Side-chain swaps in a nanobody designed against Cas2

The target was the CRISPR-associated protein Cas2 from Pseudomonadota.

Target sequence: MANNIFISYDLNTPGQNYNNLIEQIKNLGNWAHVQHSLWHVKSNLNATQIRDALLRHIDKNDNLVVIDTSNNAISWSNVSTAVAQHLNSTWNA

Starting nanobody, numbered sequentially along the chain: DVQLVESGGGLVQPGGSLRLSCAASESIISNNIMAWYRQGPGEQRELVAVIYLDGGTQYADSVKGRFTISRDNAKNMVYLLMSNLRPEDTAVYYCNRLSYGPWGQGTQVTVSS

Predicted complex (target, then binder):
Amino acid sequence: MANNIFISYDLNTPGQNYNNLIEQIKNLGNWAHVQHSLWHVKSNLNATQIRDALLRHIDKNDNLVVIDTSNNAISWSNVSTAVAQHLNSTWNA
Amino acid sequence: DVQLVESGGGLVQPGGSLRLSCAASESIISNNIMAWYRQGPGEQRELVAVIYLDGGTQYADSVKGRFTISRDNAKNMVYLLMSNLRPEDTAVYYCNRLSYGPWGQGTQVTVSS
Repeated sequence: MANNIFISYDLNTPGQNYNNLIEQIKNLGNWAHVQHSLWHVKSNLNATQIRDALLRHIDKNDNLVVIDTSNNAISWSNVSTAVAQHLNSTWNA
Repeated sequence: DVQLVESGGGLVQPGGSLRLSCAASESIISNNIMAWYRQGPGEQRELVAVIYLDGGTQYADSVKGRFTISRDNAKNMVYLLMSNLRPEDTAVYYCNRLSYGPWGQGTQVTVSS
């Protein structure tokens, strides 16, 4: 069954072409571009699978958060240590 | 409508190998994230393998290291090479664009001693 996925990013590399990132997001499933850096997609992938797939199209300065509301799951790349600790300690509490 | 034709299934002994093929009626294979799914008797269809636009791949934990998805854009084909097959791999296998219906007829794989 397809999951309700939200994808949020900060893209911090001036001059970098992020078209491949956007193309991959649109290919994950039926999509809506909800806000400038926020997407909703219906996808058969889970949050970890989507994060790993999209990481190949951003660089180390970029941030990524993937939320699967169908399974109450979150994954991320390159958030601060304090934020990661907060999410790890509270998401499933 | 997108039409997908799966083939290459059959009866195989445990430990054996099969290669499944997926042909599309259009240039669907090259322009989409493609996936193999399977559905065992009385089970829900599950995602088995994914191939992304950049050629990266992902697999279900149950098949990782045994199955390989690949794509040939010139032939408009996707393949699933299945090795070291187990009875629990018995299912109808389907290919499709990721997260989309409708489904083809699938191809039956039966692993039986």

Every structure and every change in binding described here was computed, and none was measured.

The first mutant carried Y52F, in the nanobody's CDR2, and predicted binding was stronger. The old tyrosine had rested against Leu45 and Ala53 of the target, and the phenylalanine did the same. Both partners are nonpolar and the hydroxyl had made no hydrogen bond to Cas2, so the site probably suited a bare ring better. This mutant became the parent, the best design so far and the basis for the next swap.

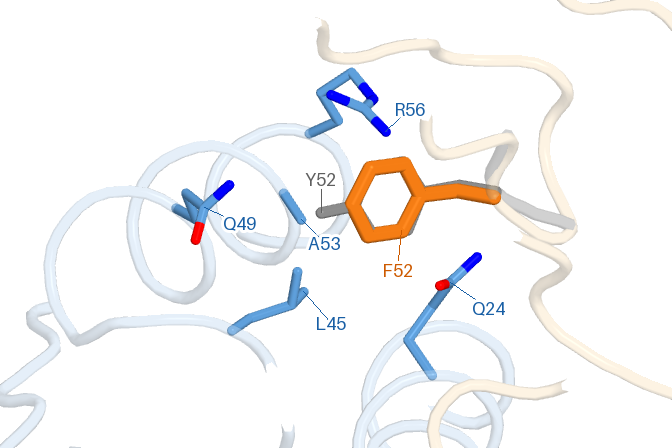
Y52F, with the old side chain in gray, the new one in orange, and target residues including Leu45 and Ala53 in blue. Each close-up shows one of several predicted models, with close polar atoms joined by dashes; only those that persist from model to model count as bonds in the text.

Q58Y, also in CDR2, made predicted binding much weaker. The glutamine had lain against the target's Gln49 and hydrogen-bonded to its backbone. Tyrosine kept the contact without the bond, and the nanobody's Asp54 also lost its hydrogen bond to the target's His57. A rigid ring apparently could not place a polar group where the flexible amide had. Gln58 stayed.

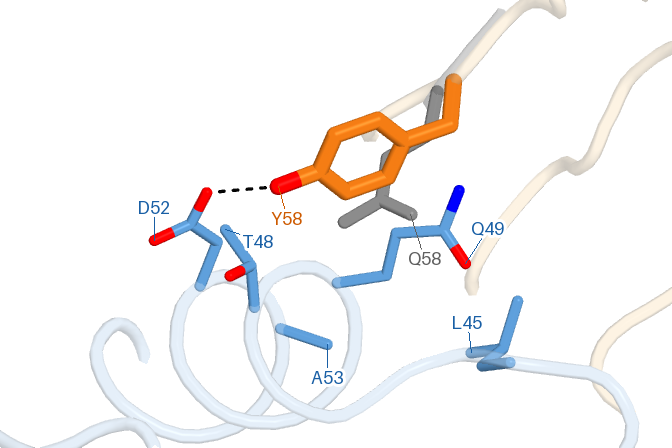
Q58Y beside target residues Thr48, Gln49 and Asp52.

With G56E, in the same loop, predicted binding was weaker. The nanobody's glycine had only grazed the target's Arg56. Glutamate lay against that arginine but formed no salt bridge, so it may have brought a charge to the interface with too little compensation. The parent was unchanged.

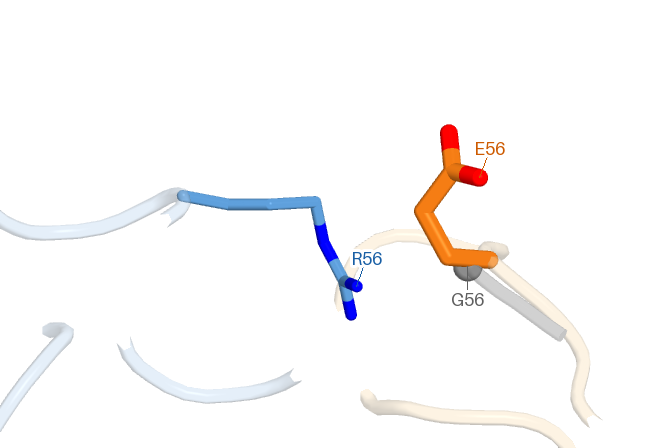
G56E next to the target's Arg56.

G56W gave stronger predicted binding. Where glycine had offered almost nothing, tryptophan covered Asp52, Ala53 and Arg56 along a target helix. Its broad, uncharged ring can lie over an alanine and the carbon portions of charged side chains, which may be why it suited a spot that glutamate did not. Elsewhere, the nanobody's framework residue Tyr37 settled against the target's Asn44, while its Asn31 gave up a backbone hydrogen bond to the target's Asn27. This mutant, with Phe52 and Trp56, became the parent.

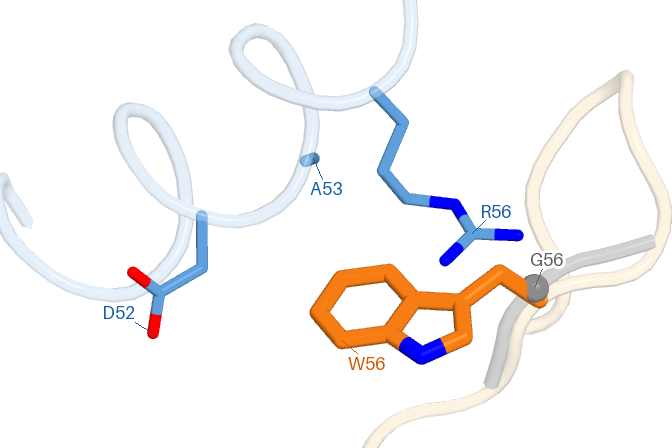
G56W with target residues Asp52, Ala53 and Arg56.

F52Y put the original tyrosine back, and predicted binding weakened. The ring still touched the target's Ala53 but no longer reached Leu45, and the nanobody's Asp54 came away from the target's His57, although new backbone hydrogen bonds appeared elsewhere. Phenylalanine was thus preferred with or without Trp56, and it was retained.

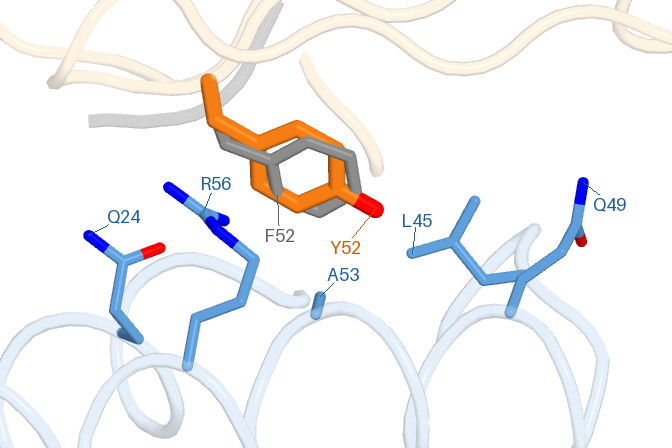
F52Y near target residues Leu45 and Ala53.

For L53Y, in CDR2, predicted binding was far weaker. The leucine had nestled against Glu23, Gln24 and Asn27 on another target helix, whereas tyrosine found no lasting contact. The nanobody's Ile33, Phe52 and Asp54 each lost an interaction too, suggesting that the larger side chain disturbed the fit well beyond its own site. The swap was dropped.

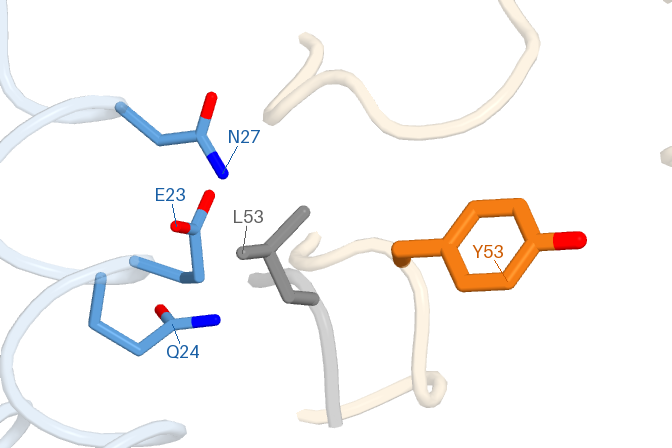
L53Y with Glu23, Gln24 and Asn27 of the target.

S99L, in CDR3, led to weaker predicted binding. The serine had hydrogen-bonded to the target's Ser43 and to the backbone of Leu28 and Asn44. Leucine, with no hydroxyl to offer, made none of these bonds and simply leaned on the target's Gly29. Added nonpolar bulk seemed a poor exchange for that polar network, and the parent kept Ser99.

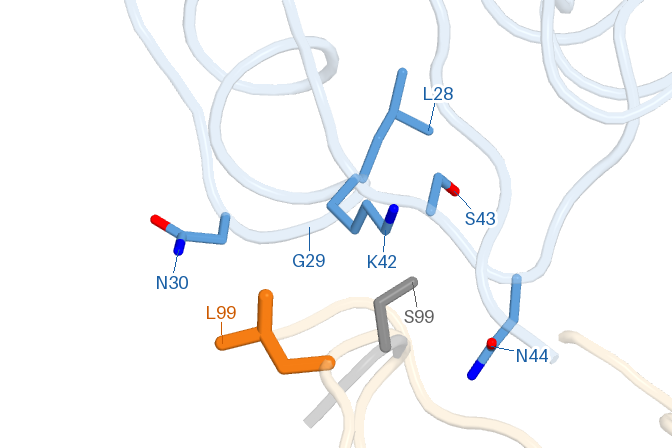
S99L among target residues Leu28, Gly29, Ser43 and Asn44.

Next door, L98F also weakened predicted binding. The leucine had packed against the target's Leu28 and Leu45, and phenylalanine kept those contacts while reaching Asn44. However, the nanobody's Ser99 lost its bonds to the target's Leu28 and Ser43, and Tyr37 stopped packing against Asn44. The ring probably gained its extra contact by displacing its neighbors, and it was not carried forward.

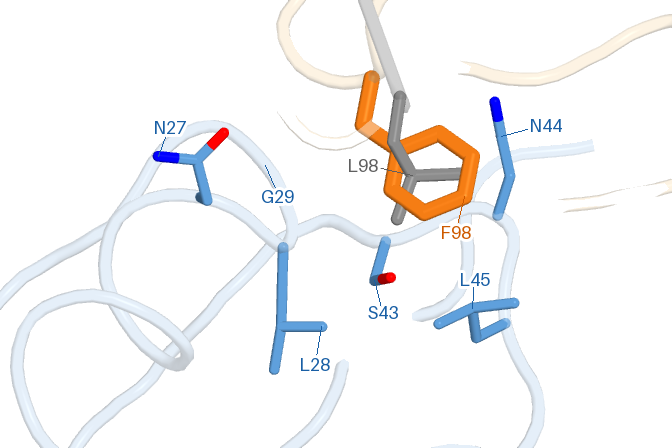
L98F with the target's Leu28, Asn44 and Leu45.

The CDR1 mutant N31I was predicted to bind more weakly. The asparagine had merely brushed the target's Asn27, and isoleucine made no consistent contact, so the site itself explained little. The wider interface shifted: the nanobody's Asn32 and Val50 picked up contacts, but Ile33 lost its backbone hydrogen bond to the target's Asn27, and Phe52 left the target's Leu45. Asn31 remained in place.

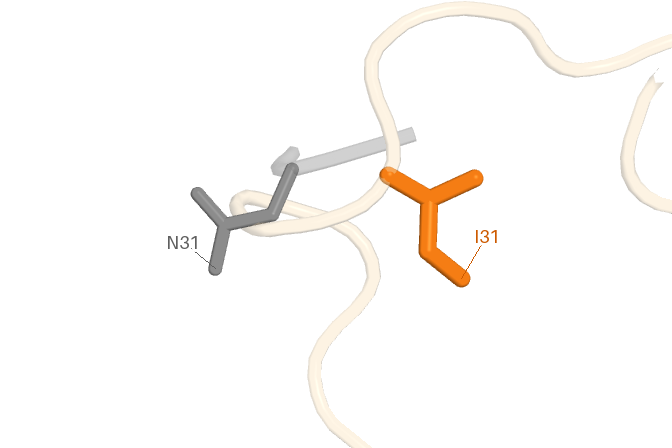
N31I, with the old binder superimposed on the new pose and no target residue near enough to be drawn.

I33P, further along CDR1, left predicted binding much weaker. Isoleucine had touched the target's Asn27 and held it through a backbone hydrogen bond. Proline still touched it, but the bond was gone, as might be expected of a residue that lacks a backbone NH and restricts the chain's shape. The nanobody's Leu53 also lost its hold on that target helix. The parent stood.

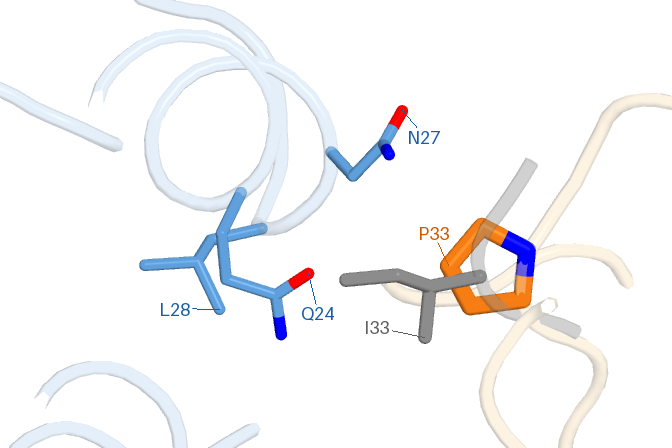
I33P beside target residues Gln24, Asn27 and Leu28.

When D54S was made in CDR2, predicted binding became far weaker. The aspartate had formed a salt bridge with the target's Arg56 and had both touched and hydrogen-bonded to His57. Serine, shorter and neutral, engaged neither reliably, and the nanobody's Leu53 and Ser99 lost contacts as well. Polarity alone was apparently not enough here, so Asp54 was kept.

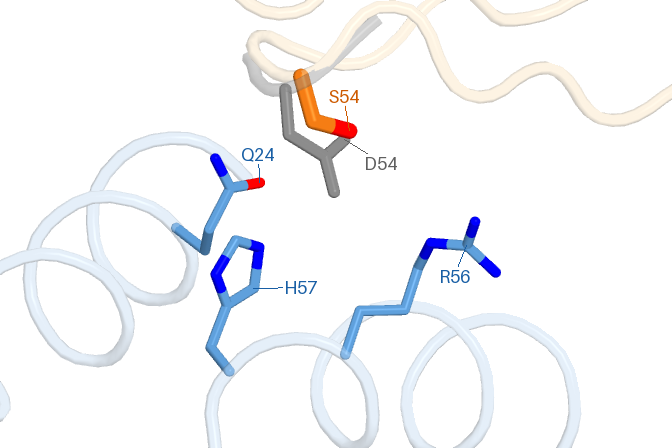
D54S with the target's Arg56 and His57.

L98P made for much weaker predicted binding. Proline stayed against the target's Leu45 and gained a backbone hydrogen bond to Asn44, but it lost the leucine's contact with Leu28. Hydrogen bonds from the nanobody's Tyr37, Asp54 and Ser99 were lost too. The short ring probably could not span the nonpolar patch and may have reshaped CDR3. It was set aside.

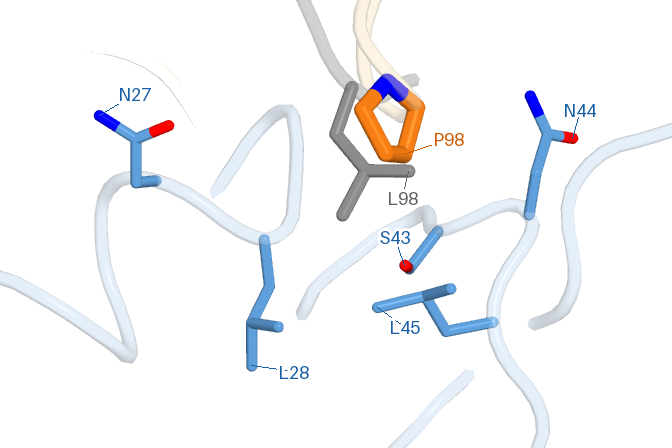
L98P near Leu28, Asn44 and Leu45 of the target.

With L53F, predicted binding came out weaker. Phenylalanine met the same target residues as leucine, Glu23, Gln24 and Asn27, yet the nanobody lost the hydrogen bonds from Ile33 to Asn27 and from Ser99 to Ser43. Both aromatic swaps at this position cost the Ile33 bond, which suggested that a ring fitted poorly, and worse still with a hydroxyl on it. Leu53 stayed in the parent.

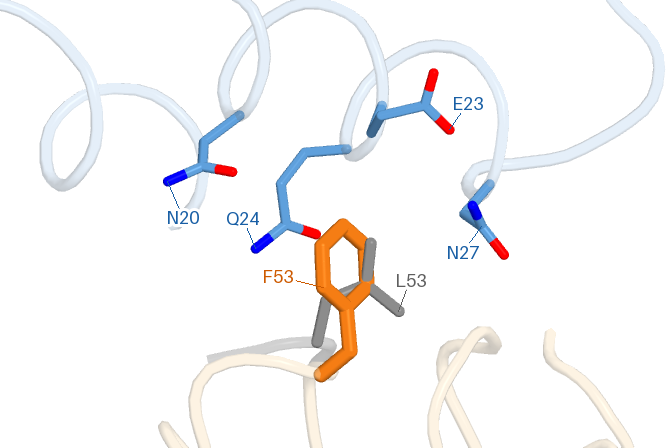
L53F with target residues Glu23, Gln24 and Asn27.

The D54L mutant had far weaker predicted binding. It yielded no trustworthy model of the complex, so its contacts could not be read. Leucine resembles aspartate in shape but cannot supply the salt bridge to the target's Arg56 or a side-chain hydrogen bond to His57. Together with the serine result, this pointed to the carboxylate as the important feature. The parent was retained.

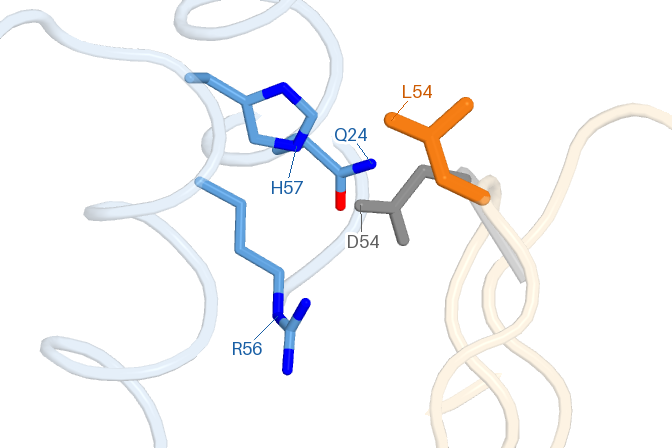
D54L beside the target's Arg56 and His57.

S99D weakened predicted binding. Serine's hydrogen bonds disappeared, and aspartate only skimmed the target's Gly29, Asn30 and Asn44. Unlike a hydroxyl, a carboxylate cannot donate a hydrogen bond, and like the leucine tried here it is larger than serine. Either difference could have mattered, and the swap was not kept.

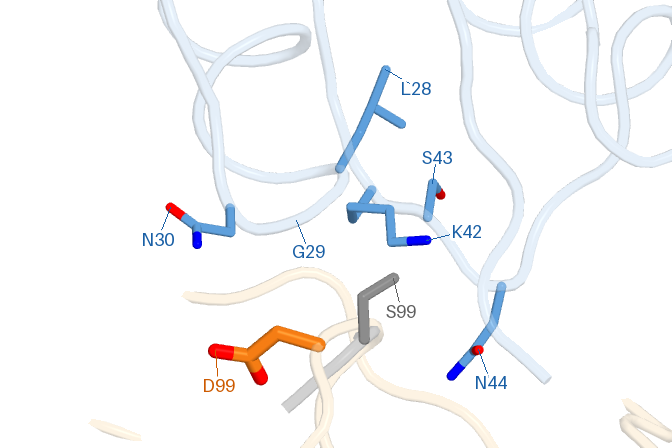
S99D among target residues Gly29, Asn30, Ser43 and Asn44.

After L98R, predicted binding was much weaker. The complex could not be modelled with confidence, so any explanation was tentative, but a long, charged side chain would be ill matched to the target's Leu28 and Leu45, where the nanobody's leucine had sat. The parent was again unchanged.

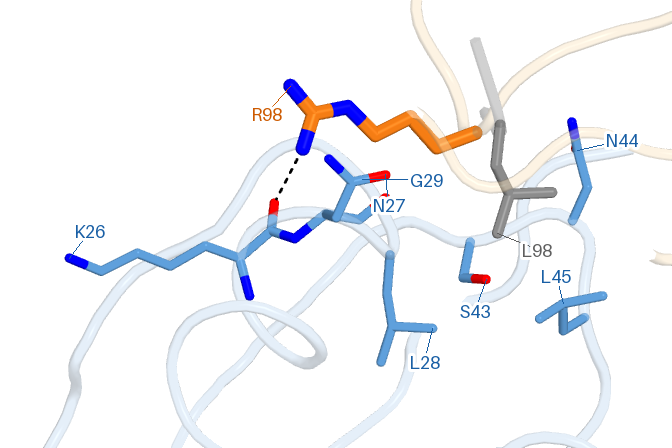
L98R with target residues Leu28, Asn44 and Leu45.

The best design overall was Y52F+G56W. Its predicted binding was much stronger than that of the starting nanobody, and its interface was modelled with moderate confidence.

Final sequence: DVQLVESGGGLVQPGGSLRLSCAASESIISNNIMAWYRQGPGEQRELVAVIFLDGWTQYADSVKGRFTISRDNAKNMVYLLMSNLRPEDTAVYYCNRLSYGPWGQGTQVTVSS

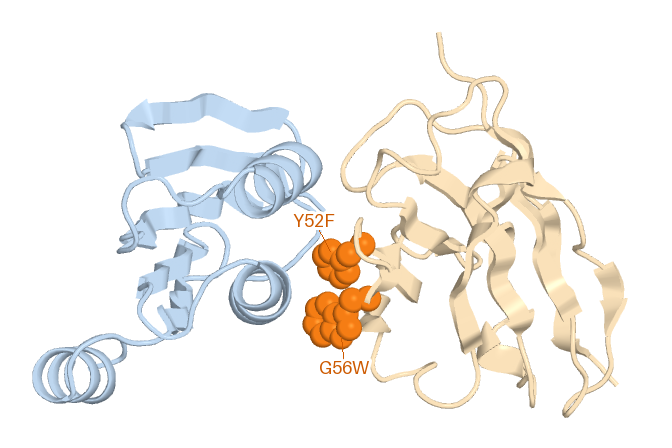
The whole final complex, with Cas2 in pale blue, the nanobody in pale orange, and the side chains changed by Y52F+G56W as orange spheres.

Taken together, the predictions favored closely fitted nonpolar side chains alongside precise polar contacts. In CDR2, they favored phenylalanine at 52 against the target's Leu45 and Ala53, and tryptophan at 56 across the target's Asp52, Ala53 and Arg56. They also favored leucine at the nanobody's positions 53 and 98, the former on the target helix bearing Glu23, Gln24 and Asn27, the latter against the target's Leu28 and Leu45.

For the polar contacts, the models preferred a carboxylate at nanobody position 54 facing the target's Arg56 and His57, a flexible amide at 58 for the backbone of the target's Gln49, and a small hydroxyl-bearing residue at 99 near the target's Leu28, Ser43 and Asn44. The backbone of the nanobody's Ile33 held the target's Asn27, and Tyr37, never itself swapped, bonded to the target's Asn44.

The predictions argued against aromatic rings at nanobody positions 53, 58 and 98, proline at 33 or 98, a hydroxyl on the ring at 52, and isoleucine at 31. They also disfavored removing the charge at 54 or introducing one at 56, 98 or 99. Extra bulk was favored only where a glycine had left target surface uncovered, and there only as an uncharged ring.